Shaping an antibody Fv against ArsD

The target was ArsD from Pseudomonadota, a metallochaperone that delivers arsenite to an efflux pump.

Target sequence: MKKLEIYDPAMCCSTGVCGPEVDPVLVQFAADLKWVAEQGVTVQRYNLGQEPQAFAANADVVKQMATGMDRLPVVLVDGEIVSAGIYLTRAQLAHKLGLA

Starting Fv: VH: QVQLVQSGAEMKKPGSSVKVSCKASGGTSSKYSIDWVRQAPGQGLEWMGGIMPPLGILKYAEKFQGRLTITADRATNTAYMELSSLRFEDTAIYYCARGDFGPGGGLQLGYWGQGTLVTVSS VL: DIVMTQSPLSLPVTPGEPASISCRSNQSLLLSNGKSALNWYLQRPGQSPQVLIYFASNRYPGVPDRFSGSGSGTDFTLKISRVEAEDVGVYYCMQTRRYPYTFGPGTKVDIK

The two are predicted to dock like this:
């Protein structure tokens, strides 16, 4: 069973899909994470604007952020960073997770 | 080994503003947070907001949004809070607290200032 | 907001005896590293709060080993194995899992 963790930049809510203007990238990513969860993957998402302790408690994430704010989102598979600074496509998520 | 020294007590009228300083001294990590916590007479502790410069975070509790400003000056190692539109119920002791990120990254608020009494009365 | 509760709110103690304080949150405080974002503070009369425990069970440097913390997720306990006169004050739990940070209402520990 794979675990996918996403450390998002500060957003108004857990998906960033909130308020009157919605970023289509975040809409698509939220849908893609739902699809990933349907494949049996444990998905956990952290919002910097709400959950700073989660970020501070992960030394690898803090190290990425020390390089710059553009390193968010940080994406981990089974505790290892697989990408930083971009929202992966569904195909990229499937590849990183070993899904067909 | 970190010491936090706050500015002195303030007597304020309703509708005015107060600015409280919090100067840190001693050996400090570059990875830290500064939080402001107040305590009304006979009451518990209330978190007001905080800043984590290493993570680019500045956050206010919703009840203080629009009235509270938190800043930090790295050159003087001093943090500030300013609370505007003061009300009688803002009478409290205001504390600054600092946590350094160690291994494991706990946000434990390990260092506290001596507190600054702000009295709001007409 | 995460609501923190404590029990009891008032705890008269006899020096030399153990004491136990309960703290409960209405949401899980668990982090991905298996630790809980829960801290304990003591505020002695007339003083600033001081940290005792972080991550639910880690003693802060300089805190006597008679203080111990336990629990995970939503239920936490602070224990004092042998209460001393200097342990009088108000004990607060606090969560840092989500903004806004919130404290429990406090447990006032007094000598009988």
């Amino acid at each position: 069973m794979k675990k996918l963790e996403i450390y998002d930049p500060a957003m108004c809510c857990s998906t960033g899909v909130c308020g009157p203007e919605v970023d289509p990238v975040l809409v698509q990513f939220a849908a893609d994470l739902k699809w990933v969860a349907e494949q049996g993957v444990t998905v956990q998402r952290y919002n910097l604007g709400q959950e700073p302790q989660a970020f501070a408690a992960n030394a690898d994430v803090v190290k990425q952020m020390a390089t710059g704010m553009d390193r968010l989102p940080v994406v981990l598979v089974d505790g290892e960073i697989v990408s930083a600074g971009i929202y992966l496509t569904r195909a990229q998520l499937a590849h990183k997770l070993g899904l067909a | 080994q970190v010491q936090l020294v706050q500015s002195g007590a303030e007597m304020k009228k309703p509708g005015s503003s107060v600015k409280v300083s919090c100067k840190a001294s001693g050996g400090t990590s570059s990875k830290y947070s500064i939080d402001w916590v107040r305590q009304a007479p006979g009451q518990g502790l209330e978190w007001m907001g905080g800043i984590m410069p290493p993570l680019g975070i500045l956050k206010y509790a919703e009840k203080f949004q629009g009235r509270l400003t938190i800043t930090a000056d790295r050159a003087t190692n001093t943090a500030y809070m300013e609370l505007s539109s003061l009300r009688f119920e803002d009478t409290a002791i205001y504390y600054c607290a600092r946590g350094d990120f160690g291994p494991g990254g706990g946000l434990q608020l390990g260092y506290w200032g001596q507190g600054t009494l702000v009295t709001v009365s007409s | 907001d995460i609501v923190m509760t404590q029990s009891p709110l008032s705890l008269p103690v006899t020096p030399g005896e153990p004491a136990s304080i309960s703290c409960r949150s209405n949401q899980s405080l668990l982090l991905s590293n298996g630790k809980s974002a829960l801290n304990w503070y003591l505020q002695r009369p007339g003083q600033s709060p001081q940290v005792l425990i972080y991550f639910a069970s880690n003693r802060y440097p300089g805190v006597p080993d008679r203080f111990s913390g336990s629990g995970s997720g939503t239920d936490f306990t602070l224990k004092i194995s042998r209460v001393e006169a200097e342990d009088v004050g108000v004990y607060y739990c606090m969560q840092t899992r989500r903004y806004p940070y919130t404290f429990g209402p406090g447990t006032k520990v007094d000598i009988k």

The site centered on the target's L48–E51 loop and the helix beginning at P52. It was flanked by a helical patch bearing V62, M65 and M69 and by strands bearing K3, E5, Y7 and Y46.

Every structure and binding effect described here came from computation, not experiment. Numbering is sequential along each chain, rather than following an antibody scheme. Each candidate was compared with the template, meaning the best design so far.

Candidate 1. The predicted effect of heavy-chain L55D/light-chain S32T on affinity was detrimental. The leucine had rested against target M65, and the serine had hydrogen-bonded to target E5 and Y7. The candidate could not be placed reliably, so its contacts were unknown. A carboxylate beside methionine or an extra methyl in a snug polar site could each have been responsible.

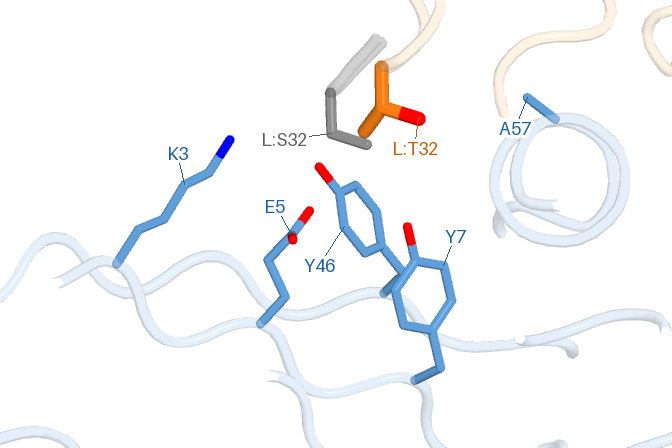
Light-chain S32T near target E5, Y7 and Y46, with the old side chain gray, the new one orange and target residues blue. In every panel, a dashed line is a polar contact in that particular model; the discussion ignores those that don't recur across predictions.

Candidate 2. Following heavy-chain L107N, the complex showed impaired binding in the model. This CDR-H3 leucine had covered target P52, Q53 and A56 while its backbone hydrogen-bonded to Q53. No dependable pose emerged for the asparagine, whose polar amide was probably a poor cover for proline and alanine.

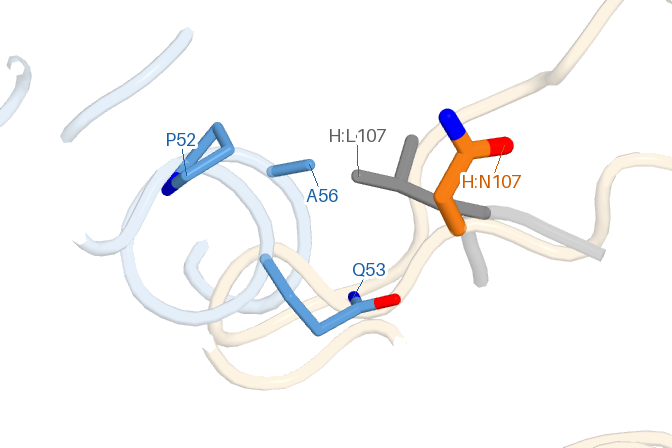
Heavy-chain L107N, laid onto the earlier pose, with target P52, Q53 and A56.

Candidate 3. Light-chain S32K/Y99L was expected to worsen binding. The swaps replaced the serine bonded to target E5 and Y7 and the CDR-L3 tyrosine lying against target Q50 and P52. Lysine might have paired with E5, but the binding mode was too uncertain to tell, and neither swap could be blamed alone.

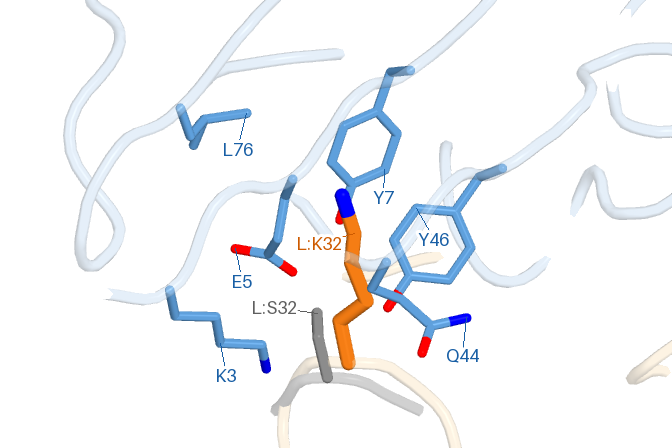
Light-chain S32K, laid onto the earlier pose, near target K3, E5, Y7 and Y46.

Candidate 4. Light-chain T96N gave a far better predicted binder and became the template. The CDR-L3 threonine had hydrogen-bonded to target Q53, which the asparagine only grazed, so the local contact did not explain the gain. Elsewhere, heavy-chain L55 reached target M69, heavy-chain K59 bonded to target Q50, and heavy-chain F101 met target F55. Some packing on target P52, A56 and V62 was lost, suggesting that the Fv had settled differently.

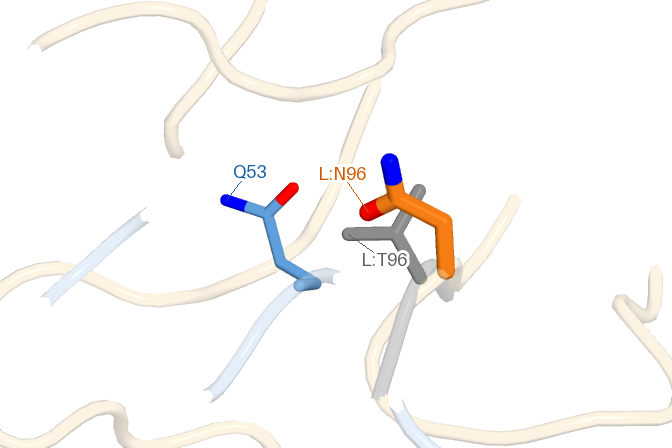
Light-chain T96N beside target Q53.

Candidate 5. For heavy-chain F101L, the computed effect on affinity was strongly detrimental. The CDR-H3 phenylalanine had spanned target F55, A56, V62 and M65, whereas leucine reached only A56. Heavy-chain P103 also lost target V62. Hydrophobicity alone was apparently insufficient, and the patch seemed to need the ring's breadth and reach.

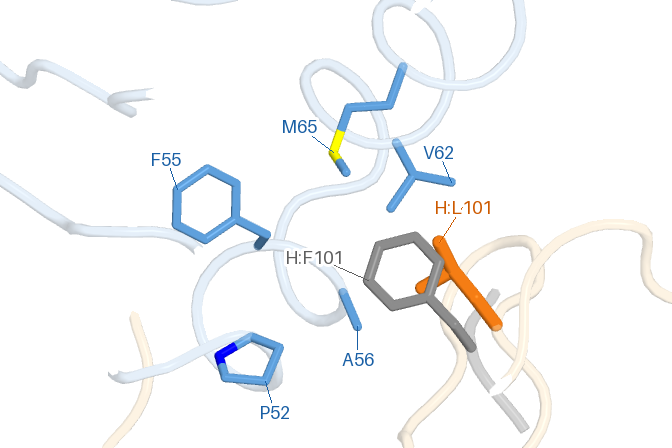
Heavy-chain F101L with target F55, A56, V62 and M65.

Candidate 6. With heavy-chain L55Y/light-chain R97L, the modelled complex showed improved binding, and both swaps entered the template. Tyrosine kept the leucine's partners, target L48, M65 and M69, and aromatic rings generally sit well against methionine. The new light-chain leucine gave up arginine's salt bridge to target E51 and made little contact, while light-chain S32 gained a backbone hydrogen bond to target K3. That salt bridge was evidently dispensable here, though the credit could not be divided between the swaps.

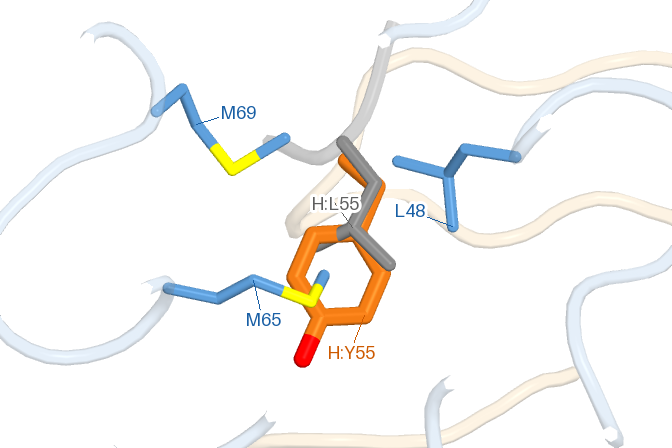
Heavy-chain L55Y with target L48, M65 and M69.

Candidate 7. Heavy-chain Y55N/light-chain F55Y was predicted to worsen binding sharply. Asparagine kept target M69 but let go of L48 and M65. The new CDR-L2 tyrosine hydrogen-bonded to target Q53 but lost the phenylalanine's contact with A57, and light-chain S32 lost its bonds to target K3 and E5. One new hydrogen bond seemingly could not repay those losses.

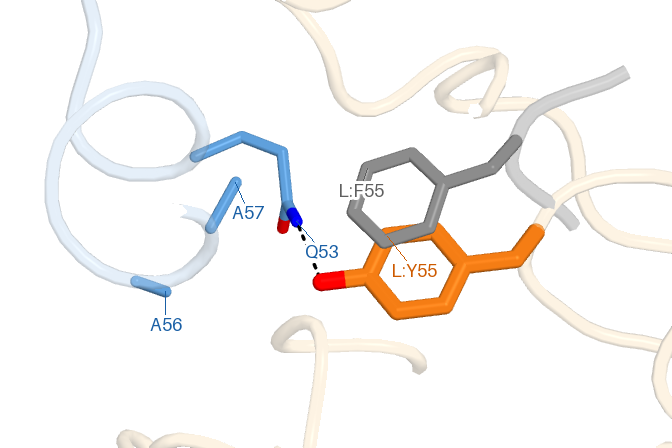
Light-chain F55Y with target Q53, A56 and A57.

Candidate 8. Heavy-chain L107P/light-chain S32D made a much worse binder in the calculation, with no trustworthy pose. The leucine had covered target P52 and A56 and made a backbone bond to Q53, while the serine had bonded to target K3, E5, Y7 and Y46. Proline lacks a backbone NH and aspartate would face the acidic E5, so both swaps were plausible culprits.

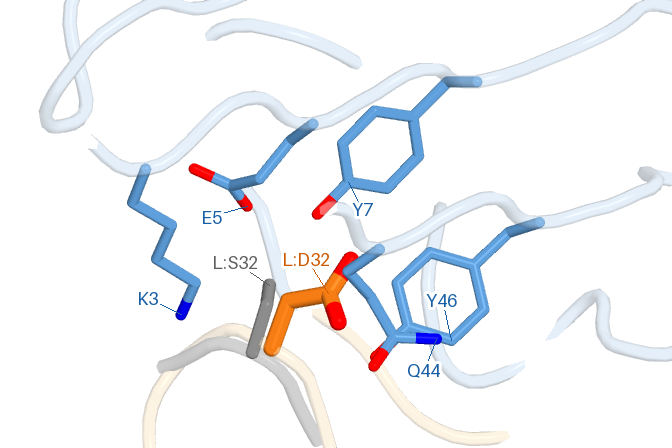
Light-chain S32D, laid onto the earlier pose, near target K3, E5, Y7 and Y46.

Candidate 9. The expected effect of heavy-chain L107S/light-chain Y99F on affinity was severely detrimental. Phenylalanine preserved the tyrosine's packing on target G49, Q50 and P52 and its backbone bond to Q50. Serine kept none of the leucine's contacts with target P52, Q53 and A56, making it the likelier cause, in line with candidate 2. Light-chain S32 also lost bonds to the target's strands.

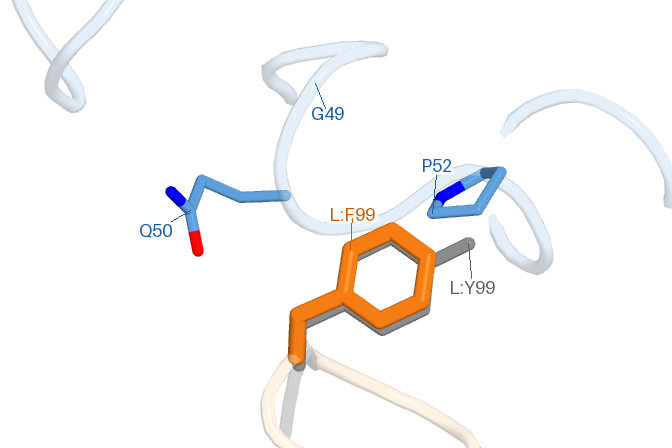
Light-chain Y99F with target G49, Q50 and P52.

Candidate 10. After heavy-chain K59D/G105A, predicted binding was greatly impaired. Aspartate hydrogen-bonded to target Q50, which the lysine had only brushed in this template. Alanine lost the glycine's faint contact with target Q53, A56 and A57. These small local changes explained little, but across the interface light-chain S32 lost its bonds to target K3, E5 and Y46.

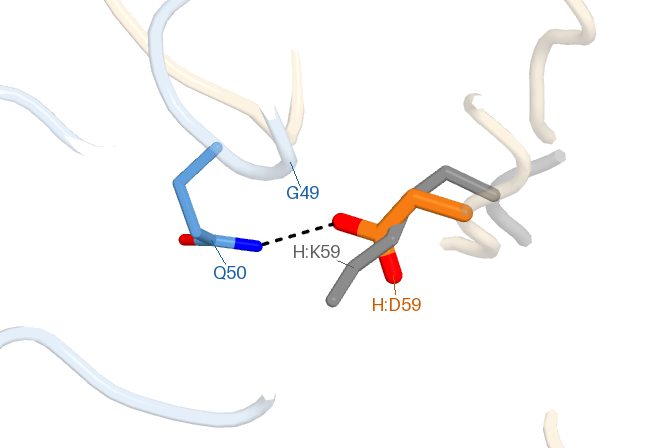
Heavy-chain K59D with target G49 and Q50.

Candidate 11. Heavy-chain K59M/Q108L was computed to weaken binding considerably. Both original residues had been marginal, the lysine near target G49 and Q50 and the glutamine near target Q53. The candidate had no well-defined pose, so contacts offered no explanation, although both swaps put nonpolar side chains next to target glutamines.

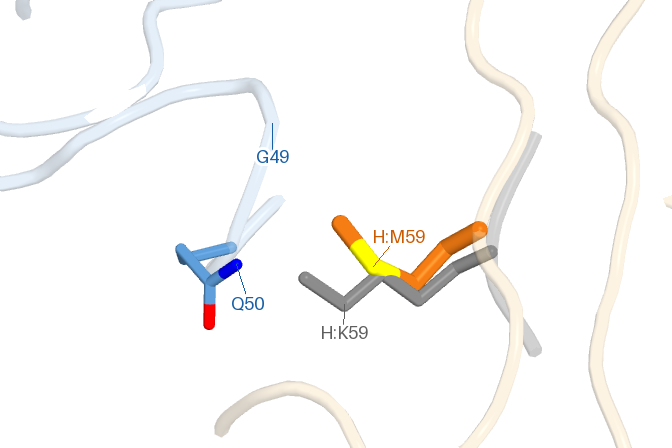
Heavy-chain K59M near target G49 and Q50.

Candidate 12. Heavy-chain I57N/light-chain L31P yielded a far poorer predicted binder. Asparagine still touched target L48, as isoleucine had, and added a hydrogen bond to its backbone. Proline lost the leucine's contact with target A54, and the adjacent light-chain S32 lost its bonds to target K3 and E5, though it gained one to Y46. Proline may have distorted CDR-L1, but it was not tested alone.

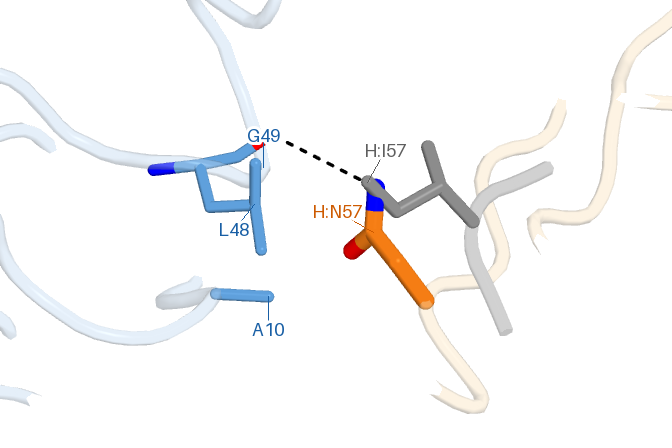
Heavy-chain I57N with target A10, L48 and G49.

Candidate 13. For light-chain S32D/F55Y, the modelled effect on affinity was heavily detrimental. Aspartate traded the serine's hydrogen-bond network for a salt bridge to target K3, while sitting close to the like charge of target E5. Tyrosine again bonded to target Q53, without the phenylalanine's packing on Q53 and A57. Charge repulsion and lost packing may both have contributed.

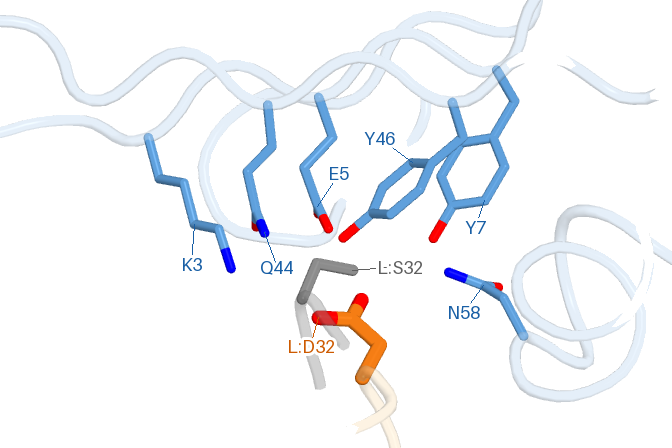
Light-chain S32D near target K3, E5, Y7 and Y46.

Candidate 14. Following heavy-chain F101Y/light-chain Y99W, computed binding fell steeply. The new tyrosine held target A56 but lost the phenylalanine's contact with V62, perhaps because a hydroxyl suited that nonpolar patch badly. Tryptophan kept target G49, P52 and the backbone bond to Q50, but no longer packed against Q50. Both rings had grown, yet each touched fewer residues.

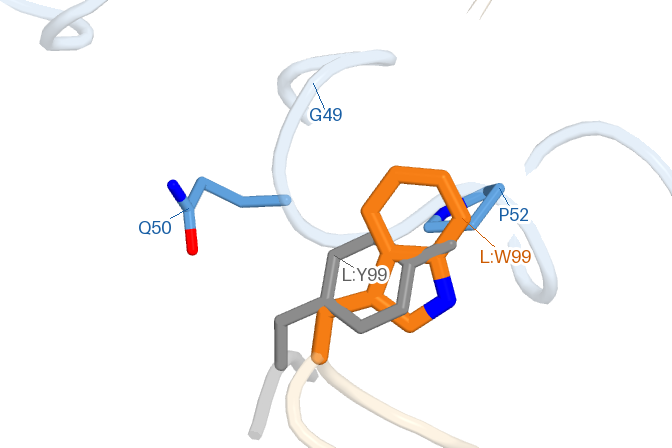
Light-chain Y99W with target G49, Q50 and P52.

Candidate 15. Heavy-chain I57S was expected to worsen binding substantially. The CDR-H2 isoleucine had leaned on target L48, while serine merely skimmed L48 and G49. Light-chain S32 also lost its bonds to target K3, E5 and Y46, suggesting that this hydrophobic contact helped to seat the whole Fv.

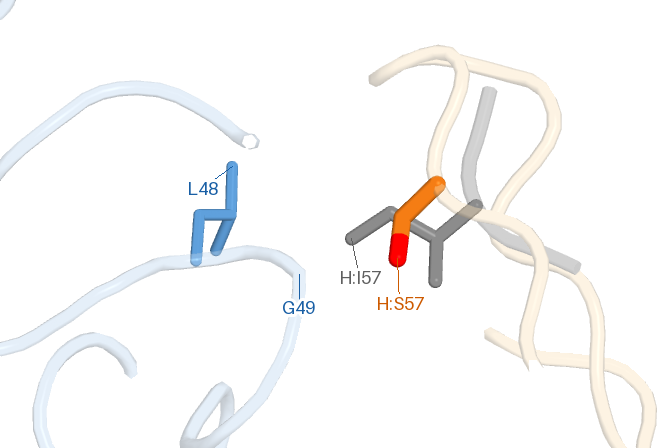
Heavy-chain I57S with target L48 and G49.

Candidate 16. Heavy-chain G110D gave a worse predicted binder. Neither residue made lasting contact with the target, so the effect was presumably indirect, perhaps through the shape of CDR-H3. Heavy-chain M52 lost target P52, light-chain L31 shifted from target A54 to Q53 and A57, and light-chain S32 lost its bond to target K3.

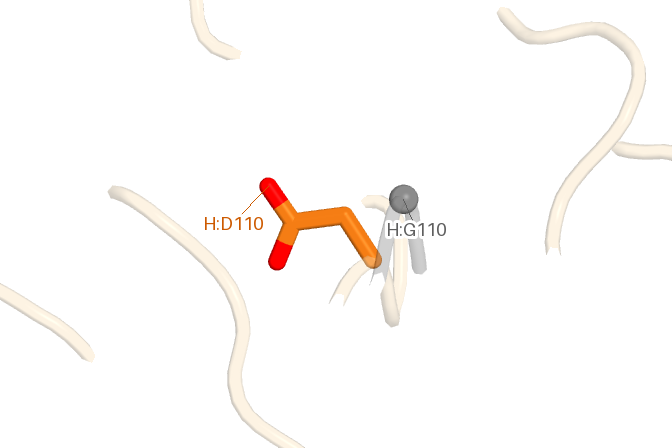
Heavy-chain G110D, with no target residue close enough to be drawn.

Candidate 17. The predicted effect of heavy-chain I34T/G105R on affinity was beneficial, and both swaps were kept. Position 34 stayed clear of the target, and arginine made no persistent contact where glycine had grazed target Q53, A56 and A57. Heavy-chain I57 took over from heavy-chain M52 against target P52. The contacts did not account for the gain, and neither swap was isolated.

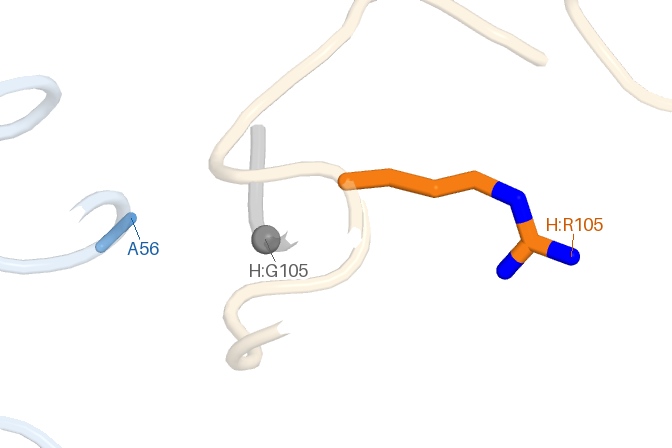
Heavy-chain G105R near target A56.

Candidate 17 was the best design overall, with a confidently modelled interface and far better predicted binding than the start. It carried heavy-chain I34T/L55Y/G105R and light-chain T96N/R97L.

Final Fv: VH: QVQLVQSGAEMKKPGSSVKVSCKASGGTSSKYSTDWVRQAPGQGLEWMGGIMPPYGILKYAEKFQGRLTITADRATNTAYMELSSLRFEDTAIYYCARGDFGPGRGLQLGYWGQGTLVTVSS VL: DIVMTQSPLSLPVTPGEPASISCRSNQSLLLSNGKSALNWYLQRPGQSPQVLIYFASNRYPGVPDRFSGSGSGTDFTLKISRVEAEDVGVYYCMQNLRYPYTFGPGTKVDIK

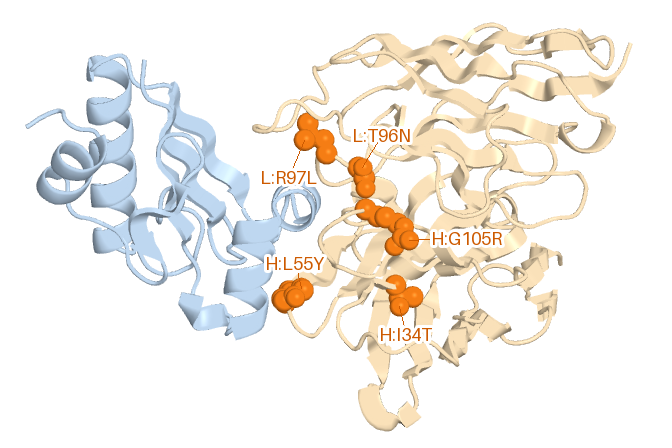
The whole final complex, with the target pale blue, the binder pale orange and side chains that differ from the start as orange spheres.

The predictions favored broad hydrophobic cover from the heavy chain: tyrosine at 55 against target L48, M65 and M69; isoleucine at 57 against target L48 and P52; phenylalanine at 101 across target F55, A56, V62 and M65; and leucine at 107 on target P52, with its backbone bonded to Q53.

On the light chain, they favored asparagine over threonine at 96, beside target Q53. The best design also kept a small, neutral serine at 32 against the target's strands, phenylalanine at 55 on target Q53 and A57, R98 paired with target E51, and tyrosine at 99 along target G49, Q50 and P52. Light-chain positions 32, 55 and 99 were only changed alongside other swaps, so those preferences were less certain.

The predictions argued against smaller or more polar side chains at the hydrophobic anchors, an acid beside target E5 or at heavy-chain 110, and swaps anywhere that loosened the hydrogen bonds of light-chain S32. A new hydrogen bond or salt bridge was no guarantee of better predicted binding when packing was lost with it.